Side-chain substitutions in a nanobody against a cyanobacterial anthranilate phosphoribosyltransferase

The site on this target, anthranilate phosphoribosyltransferase from Cyanophyceae (possibly a single domain of it), is a mostly helical surface where nonpolar side chains lie among arginines, amides and an aspartate. A binder has to cover the nonpolar groups without stranding the polar ones, which give up their hydrogen bonds to water when buried.

Target sequence: MHTQPQMHFTSLEQIIQRIFETRCITRLDQQQFMSMVRSAGAIAPQDQALINRVFDALRHGRLKVTD

Starting nanobody (VHH) sequence: QVQLQESGGGLVQAGGSLRLSCAASGGSLDIKIMAWFRQAPGKAREFAAGIFVATGGTDYEDSVKGRFTISRDNAKNTMYLQMNSLKPEDTAVYYCAAFIYDGDENLRRDGYKFYWGKGTQVTVSS

In silico complex, binder last:
């Protein structure tokens, strides 16, 4: 695979999609969620909804947490 | 209904220590993230420390790393911030924040929301 134009970041939607595909929250995912908390007070409603989906799945035992 | 209540602030000399507490009450108390923020006079509120409840993973702002320690007492839904080697630039109002379940399964209302405490003043004199 050769290069393609890429941003240097991964959107929250991409992170959430991967989490549900793998059913796993990694250490890097945790860092990303904490990064959003660091900008608290500016968390957009759509981002809060995405994080809420992940935490609801955790609450119901549908995801596992890894290092 | 969900409430966060800070305590432990006060006046302390540079080099001293304080321990802040944040107690969560009301609602289901299913908490996923807890954090401390601070706001110095004339400045924007900034993140100081946070903890991801599921793993105990922590994160710190660079200016406090090594001096502040966030911890949590699972039995009491209480978070602590141990602040050591305090400097005058640590003077601020410290706010507790948390991502807490605020749904009602009987009403089929699900959701986690981000809540703020009212703040506690920490003043570090030279």
């Amino acid at each position: 695979m050769h290069t393609q134009p890429q941003m240097h970041f991964t959107s929250l939607e991409q992170i959430i999609q991967r989490i549900f595909e793998t059913r796993c929250i990694t250490r890097l995912d945790q860092q990303q969620f904490m990064s959003m908390v660091r900008s608290a007070g500016a968390i957009a409603p759509q981002d809060q909804a995405l994080i809420n989906r992940v935490f609801d799945a955790l609450r119901h035992g549908r995801l596992k947490v890894t290092d | 209904q969900v409430q966060l209540q800070e305590s432990g602030g006060g006046l302390v000399q540079a080099g001293g220590s304080l321990r802040l507490s944040c107690a969560a009450s009301g609602g289901s108390l299913d908490i996923k993230i807890m954090a401390w923020f601070r706001q110095a006079p004339g400045k924007a509120r900034e993140f100081a420390a946070g903890i991801f409840v599921a793993t105990g993973g922590t994160d710190y702002e660079d200016s406090v790393k090594g001096r502040f320690t966030i911890s949590r007492d699972n039995a009491k839904n209480t978070m602590y911030l141990q602040m050591n080697s305090l400097k005058p630039e640590d003077t601020a109002v410290y706010y507790c924040a948390a991502f807490i379940y605020d749904g009602d399964e009987n009403l089929r209302r699900d959701g986690y929301k981000f809540y703020w405490g009212k703040g506690t003043q920490v003043t570090v004199s030279s």

Residues are numbered sequentially along each chain, without an antibody numbering scheme. All structures here are predicted, and every effect comes from comparing computed interfaces, with nothing measured.

In the starting model, the binder's Ile33, Phe52, Phe99 and Tyr112 surround target Phe55, while its framework residues Phe37 and Phe47 cover the area of target Met34, Val37 and Arg38. Salt bridges reach target Arg38 and Arg59. Each design is built from the best design so far and compared with it, and substitutions are kept only after a predicted gain.

1. Changing aspartate 59 to glutamate and tyrosine 112 to methionine is predicted to impair binding. In the starting binder, Asp59 (CDR2) forms a salt bridge with target Arg38, and Tyr112 (CDR3) lies against target Phe55 and Asp56. Glutamate keeps the charge but holds it farther out, while methionine replaces a polar ring with a flexible chain. The variant cannot be placed reliably on the target, so its contacts are unknown.

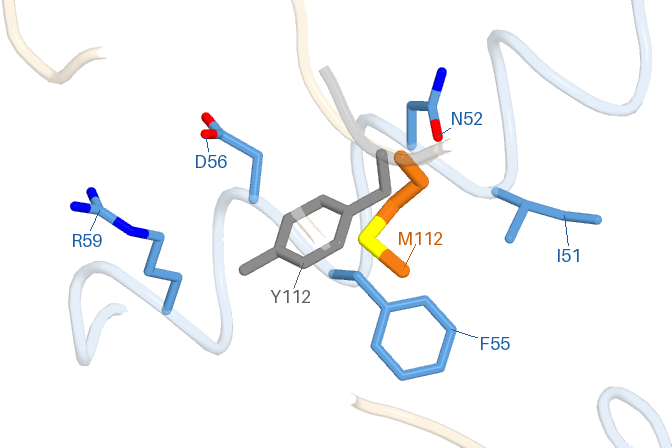
Tyrosine 112 to methionine near target Asn52, Phe55 and Asp56, with the old side chain gray, the new one orange and target residues blue. Here and below, any dashes link polar atoms that lie close in one sampled model; a bond that most other predictions lack is treated as absent in the text.

2. Isoleucine 51 to leucine with glycine 111 to leucine gives a predicted loss. The binder's Ile51 only grazes target Met34, and its Gly111 has marginal contact with target Asn52 and Asp56. No dependable binding mode emerges, and such faint original contacts do not explain why.

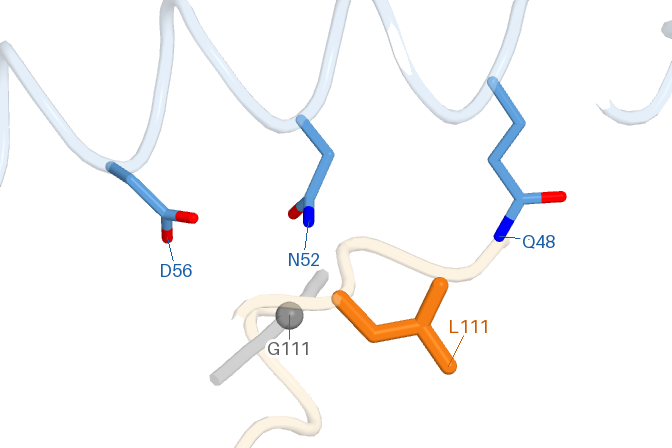
Glycine 111 to leucine near target Gln48, Asn52 and Asp56, with the variant laid onto the earlier pose.

3. The pairing of isoleucine 51 to proline and phenylalanine 99 to arginine is computed to be strongly unfavorable. Binder Phe99 rests on target Ile51 and Phe55, a nonpolar setting likely to suit a charge poorly. Proline also removes a backbone hydrogen-bond donor at the base of CDR2. Either could account for the lack of a well-defined complex.

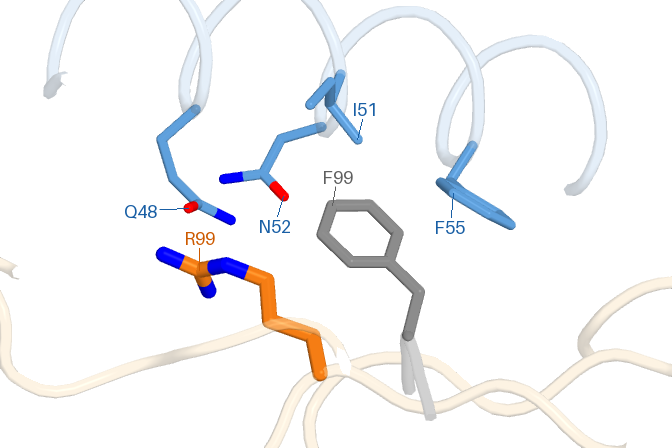
Phenylalanine 99 to arginine near target Gln48, Ile51, Asn52 and Phe55.

4. Substituting aspartate 59 to serine and tyrosine 101 to leucine brings a large predicted loss. The binder gives up a carboxylate paired with target Arg38 and a ring that lies along target Arg59. Both arginine contacts are thus altered at once, and with the variant's placement uncertain, neither substitution can be singled out.

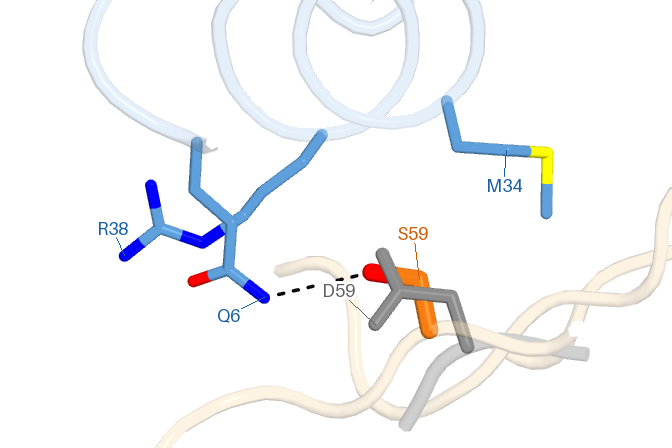
Aspartate 59 to serine near target Met34 and Arg38.

5. Glycine 111 to valine together with tyrosine 112 to leucine is predicted to impair binding. Besides its ring contacts, binder Tyr112 takes part in backbone hydrogen bonds with target Gln48 and Asn52. Two neighboring aliphatic residues may fit this partly polar edge badly, though the model offers no reliable pose in which to check. The starting binder remains the best design so far.

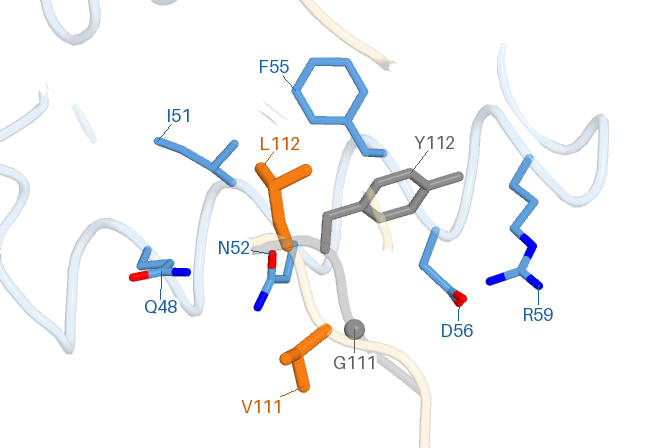
Tyrosine 112 to leucine and glycine 111 to valine near target Gln48, Asn52, Phe55 and Asp56.

6. Three substitutions, glycine 57 to phenylalanine, aspartate 59 to serine and phenylalanine 114 to leucine, are together predicted to improve binding. Binder Gly57 has no stable contact, whereas Phe57 spreads over target Arg27, Gln30 and Gln31, whose long side chains offer methylene groups for a ring to rest on. Binder Ser59 stays against target Met34 and replaces the salt bridge to Arg38 with a hydrogen bond. Binder Leu114 meets target Gly41, where the phenylalanine reached Val37 and Ala40. The newly covered surface is a plausible source of the gain, but is not tested alone. All three substitutions are carried forward.

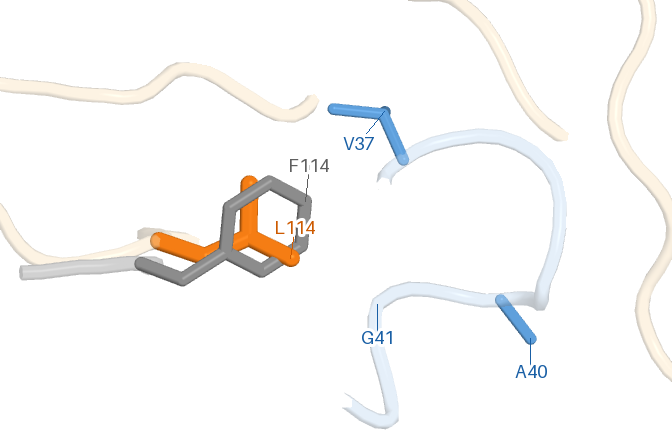
Phenylalanine 114 to leucine near target Val37, Ala40 and Gly41.

7. Isoleucine 33 to glutamine with phenylalanine 99 to leucine is computed to be unfavorable. Binder Gln33 (CDR1) gains a hydrogen bond to the backbone of target Phe33 but loses the isoleucine's contact with target Phe55. Binder Leu99 keeps only target Ile43, where the ring also reached Val37, Gln48 and Phe55. The pose shifts, bringing binder Lys32 near the like charge of target Arg59. The added hydrogen bond apparently fails to repay the lost nonpolar packing.

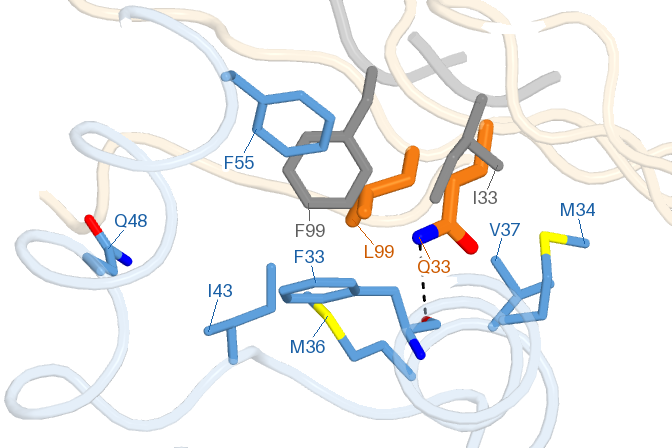
Isoleucine 33 to glutamine and phenylalanine 99 to leucine near target Phe33, Val37, Ile43 and Phe55.

8. A large predicted loss follows from isoleucine 51 to serine and phenylalanine 52 to arginine. Binder Phe52 sits against target Gln30, Phe33 and Phe55, so arginine would bring a charge into an aromatic cluster. Serine strips nonpolar bulk from a binder position that hardly meets the target and may instead support CDR2. These are inferences, since no clear pose is obtained.

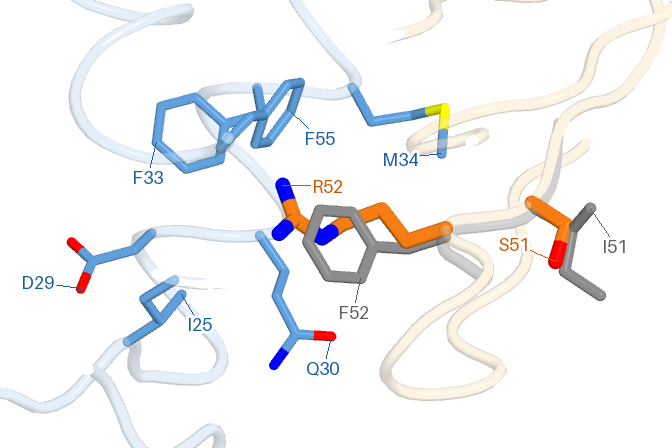
Phenylalanine 52 to arginine and isoleucine 51 to serine near target Gln30, Phe33 and Phe55, with the variant laid onto the earlier pose.

9. Phenylalanine 57 to isoleucine plus tyrosine 112 to leucine is predicted to impair binding severely. The binder loses one ring from target Arg27, Gln30 and Gln31 and another from target Phe55 and Asp56, and it no longer docks convincingly. Both replacements are hydrophobic, which suggests that a flat shape matters at one or both positions.

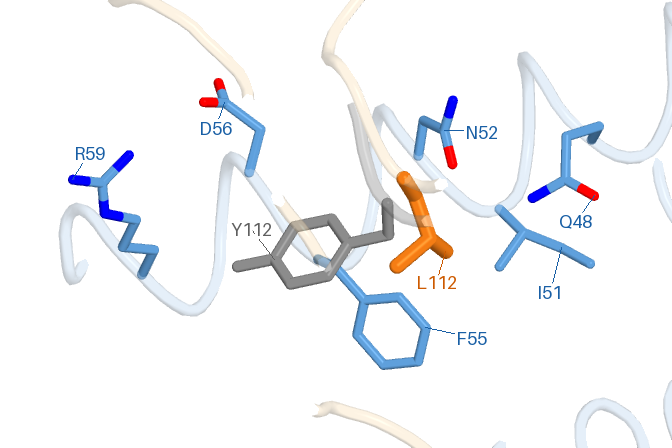
Tyrosine 112 to leucine near target Asn52, Phe55 and Asp56.

10. With phenylalanine 99 to methionine and tyrosine 101 to asparagine, the result is a predicted loss. Binder Met99 retains target Ile43 and Phe55 but no longer reaches Val37 or Gln48. Binder Asn101 forms a hydrogen bond to target Asn52 in place of the tyrosine's packing on target Arg59, while the backbone hydrogen bond between binder Tyr112 and target Asn52 disappears. The smaller side chains seem to surrender packing for a mere exchange of hydrogen bonds.

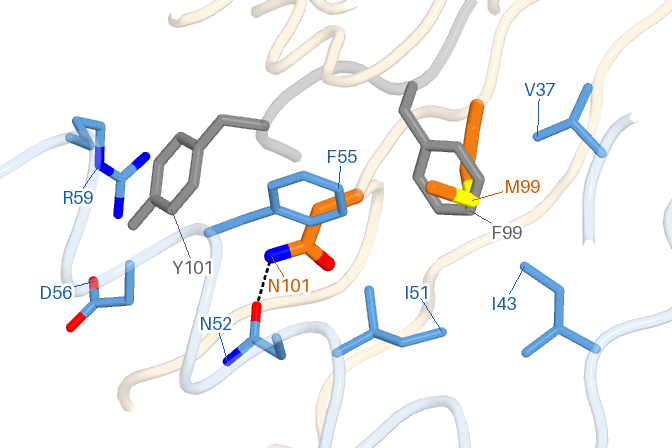
Phenylalanine 99 to methionine and tyrosine 101 to asparagine near target Val37, Ile43, Asn52, Phe55 and Arg59.

11. Changing phenylalanine 52 to tyrosine and threonine 55 to isoleucine is computed to be highly unfavorable. Binder Thr55 forms a hydrogen bond to target Gln30 and touches target Val65. Isoleucine deletes its hydroxyl, while tyrosine adds one to the ring beside target Phe33 and Phe55. The pair may remove a satisfied polar group and bury an unsatisfied one, although the resulting complex is too uncertain to inspect.

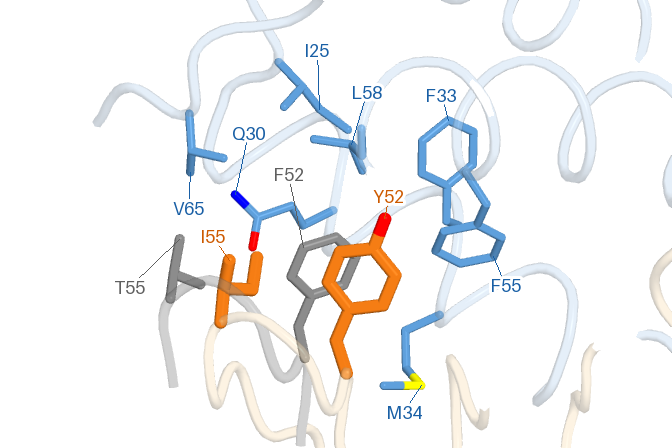
Phenylalanine 52 to tyrosine and threonine 55 to isoleucine near target Gln30, Phe33, Phe55 and Val65.

12. Isoleucine 33 to tyrosine with glycine 50 to methionine produces a large predicted loss. Binder Ile33 already fits among target Phe33, Met34, Val37 and Phe55, and binder Gly50 just brushes target Met34. Enlarging both probably crowds the center of the interface, consistent with the absence of a credible pose.

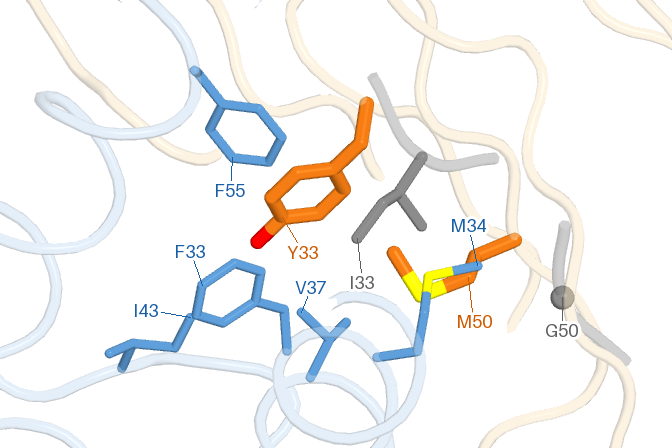
Isoleucine 33 to tyrosine and glycine 50 to methionine near target Phe33, Met34, Val37 and Phe55.

13. Alanine 54 to glutamine, phenylalanine 57 to asparagine and leucine 114 to phenylalanine are jointly predicted to impair binding. Binder Gln54, like the alanine, makes only glancing contact near target Val65. Binder Asn57 forms hydrogen bonds to target Arg27 and Gln30 but loses the ring's contact with Gln31. Binder Phe114 leaves target Gly41 for Val37, Ala40 and Ile43. These added contacts do not explain the loss, though exposed hydrogen bonds, which compete with water, may be worth less than the ring they replace.

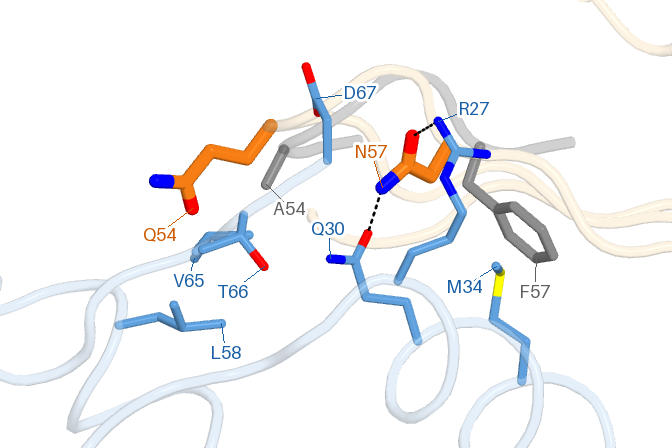
Phenylalanine 57 to asparagine and alanine 54 to glutamine near target Arg27, Gln30, Leu58 and Val65.

14. The combination of glycine 50 to valine, phenylalanine 52 to threonine and serine 59 to glutamate is computed to be strongly unfavorable. It takes the binder's ring away from target Phe33 and Phe55 and puts larger side chains at two positions next to target Met34. Glutamate could in principle pair with target Arg38, but no trustworthy pose is found to show this.

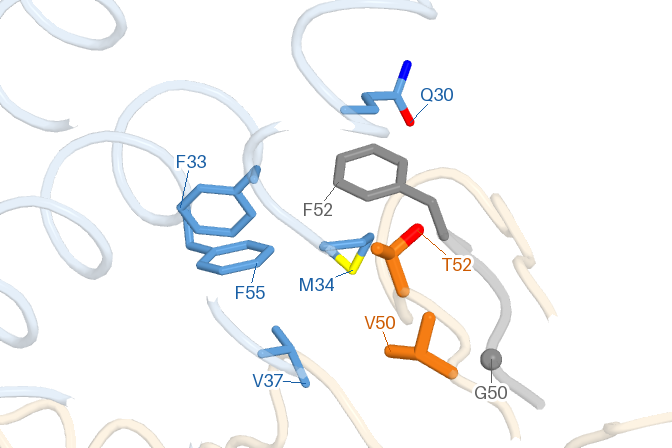
Phenylalanine 52 to threonine and glycine 50 to valine near target Phe33, Met34 and Phe55.

15. Glutamate 105 to proline with tyrosine 112 to histidine gives a predicted gain. Binder Glu105 had a salt bridge to target Arg59 and a hydrogen bond to target His60, whereas Pro105 merely skims target Asn52. Binder His112 leaves target Phe55 and Asp56 to settle against Ile43, Ile51 and Asn52, keeping the backbone hydrogen bond to Gln48 and adding another to that residue. In the shifted pose, binder Phe52 reaches target Met34, Ala54 reaches target Leu58 and Ser59 bonds to target Gln31, while binder Phe99 and Tyr101 part from target Phe55 and Arg59, respectively. A compact polar ring may suit this mixed surface, and proline may stiffen CDR3. Both substitutions are kept.

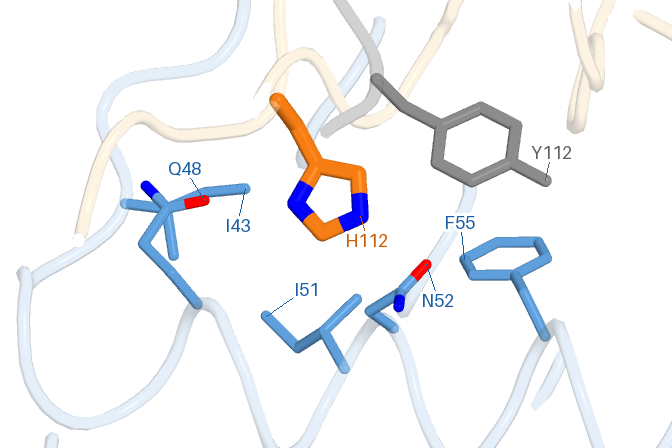
Tyrosine 112 to histidine near target Ile43, Gln48, Ile51 and Asn52, with the old binder laid onto the new pose.

16. Serine 59 to aspartate and histidine 112 to tyrosine together yield a predicted loss. Binder Asp59 still touches target Met34, but it loses the serine's hydrogen bonds to Gln31 and Arg38 and forms no salt bridge. Binder Tyr112 lies on target Asn52 and Phe55, without the histidine's bonds to Gln48 or its packing on Ile43 and Ile51. At least one of the smaller residues therefore appears to fit this arrangement better.

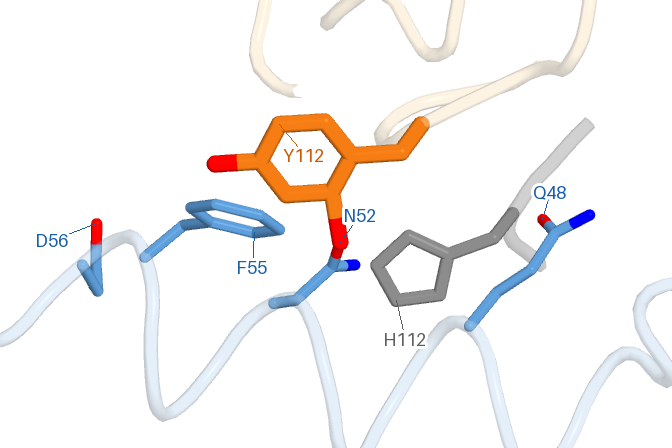
Histidine 112 to tyrosine near target Gln48, Asn52, Phe55 and Asp56, with the old binder laid onto the new pose.

17. Alanine 54 to valine with glycine 111 to tyrosine is predicted to improve binding. Binder Val54 keeps target Leu58 and extends to Arg59. Binder Tyr111 lies against target Gln48, which the glycine scarcely reached, and binder Lys32 gains contact with target Asn52. Both substitutions seem to add packing at the rim, and both are retained. The aliphatic residues at binder position 111 in designs 2 and 5 had different partner substitutions and an earlier pose, so they do not prove that a ring is required.

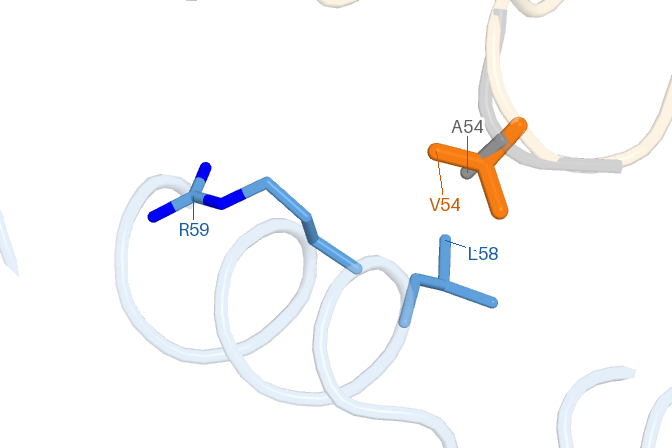
Alanine 54 to valine near target Leu58 and Arg59.

Design 17 is the best overall, with a confidently modelled interface and a large predicted gain over the start. It carries Val54, Phe57, Ser59, Pro105, Tyr111, His112 and Leu114, all introduced in groups, so their individual contributions are unresolved.

Final nanobody sequence: QVQLQESGGGLVQAGGSLRLSCAASGGSLDIKIMAWFRQAPGKAREFAAGIFVVTGFTSYEDSVKGRFTISRDNAKNTMYLQMNSLKPEDTAVYYCAAFIYDGDPNLRRDYHKLYWGKGTQVTVSS

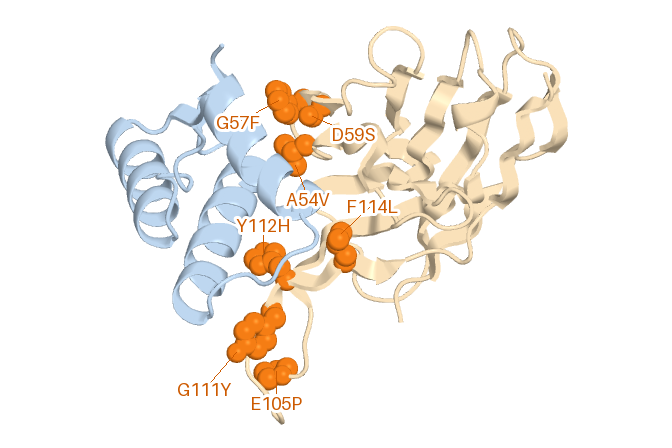
The final complex, with the target pale blue, the binder pale orange and side chains that differ from the start shown as orange spheres.

The predictions favor a close-fitting nonpolar center, with binder Ile33 and Phe52 against target Phe33, Met34 and Phe55, and binder Phe99 against target Met36, Val37 and Ile43. Beside this, they favor a ring at binder position 57 over target Arg27, Gln30 and Gln31, with the small hydroxyl residues Thr55 and Ser59 bonding to those glutamines. Target Gln48 is well served by the binder's polar rings, His112 and Tyr111, and target Leu58 by the compact Val54.

The predictions disfavor designs that put polar or charged groups into the center, enlarge binder Gly50, replace binder Ile51, or swap the rings at binder positions 52, 57, 99, 101 and 112 for nonaromatic side chains. Salt bridges appear less decisive, since two of the predicted gains each give one up. The modelled preference is for well-fitted packing, with short polar side chains meeting the target's amides around it.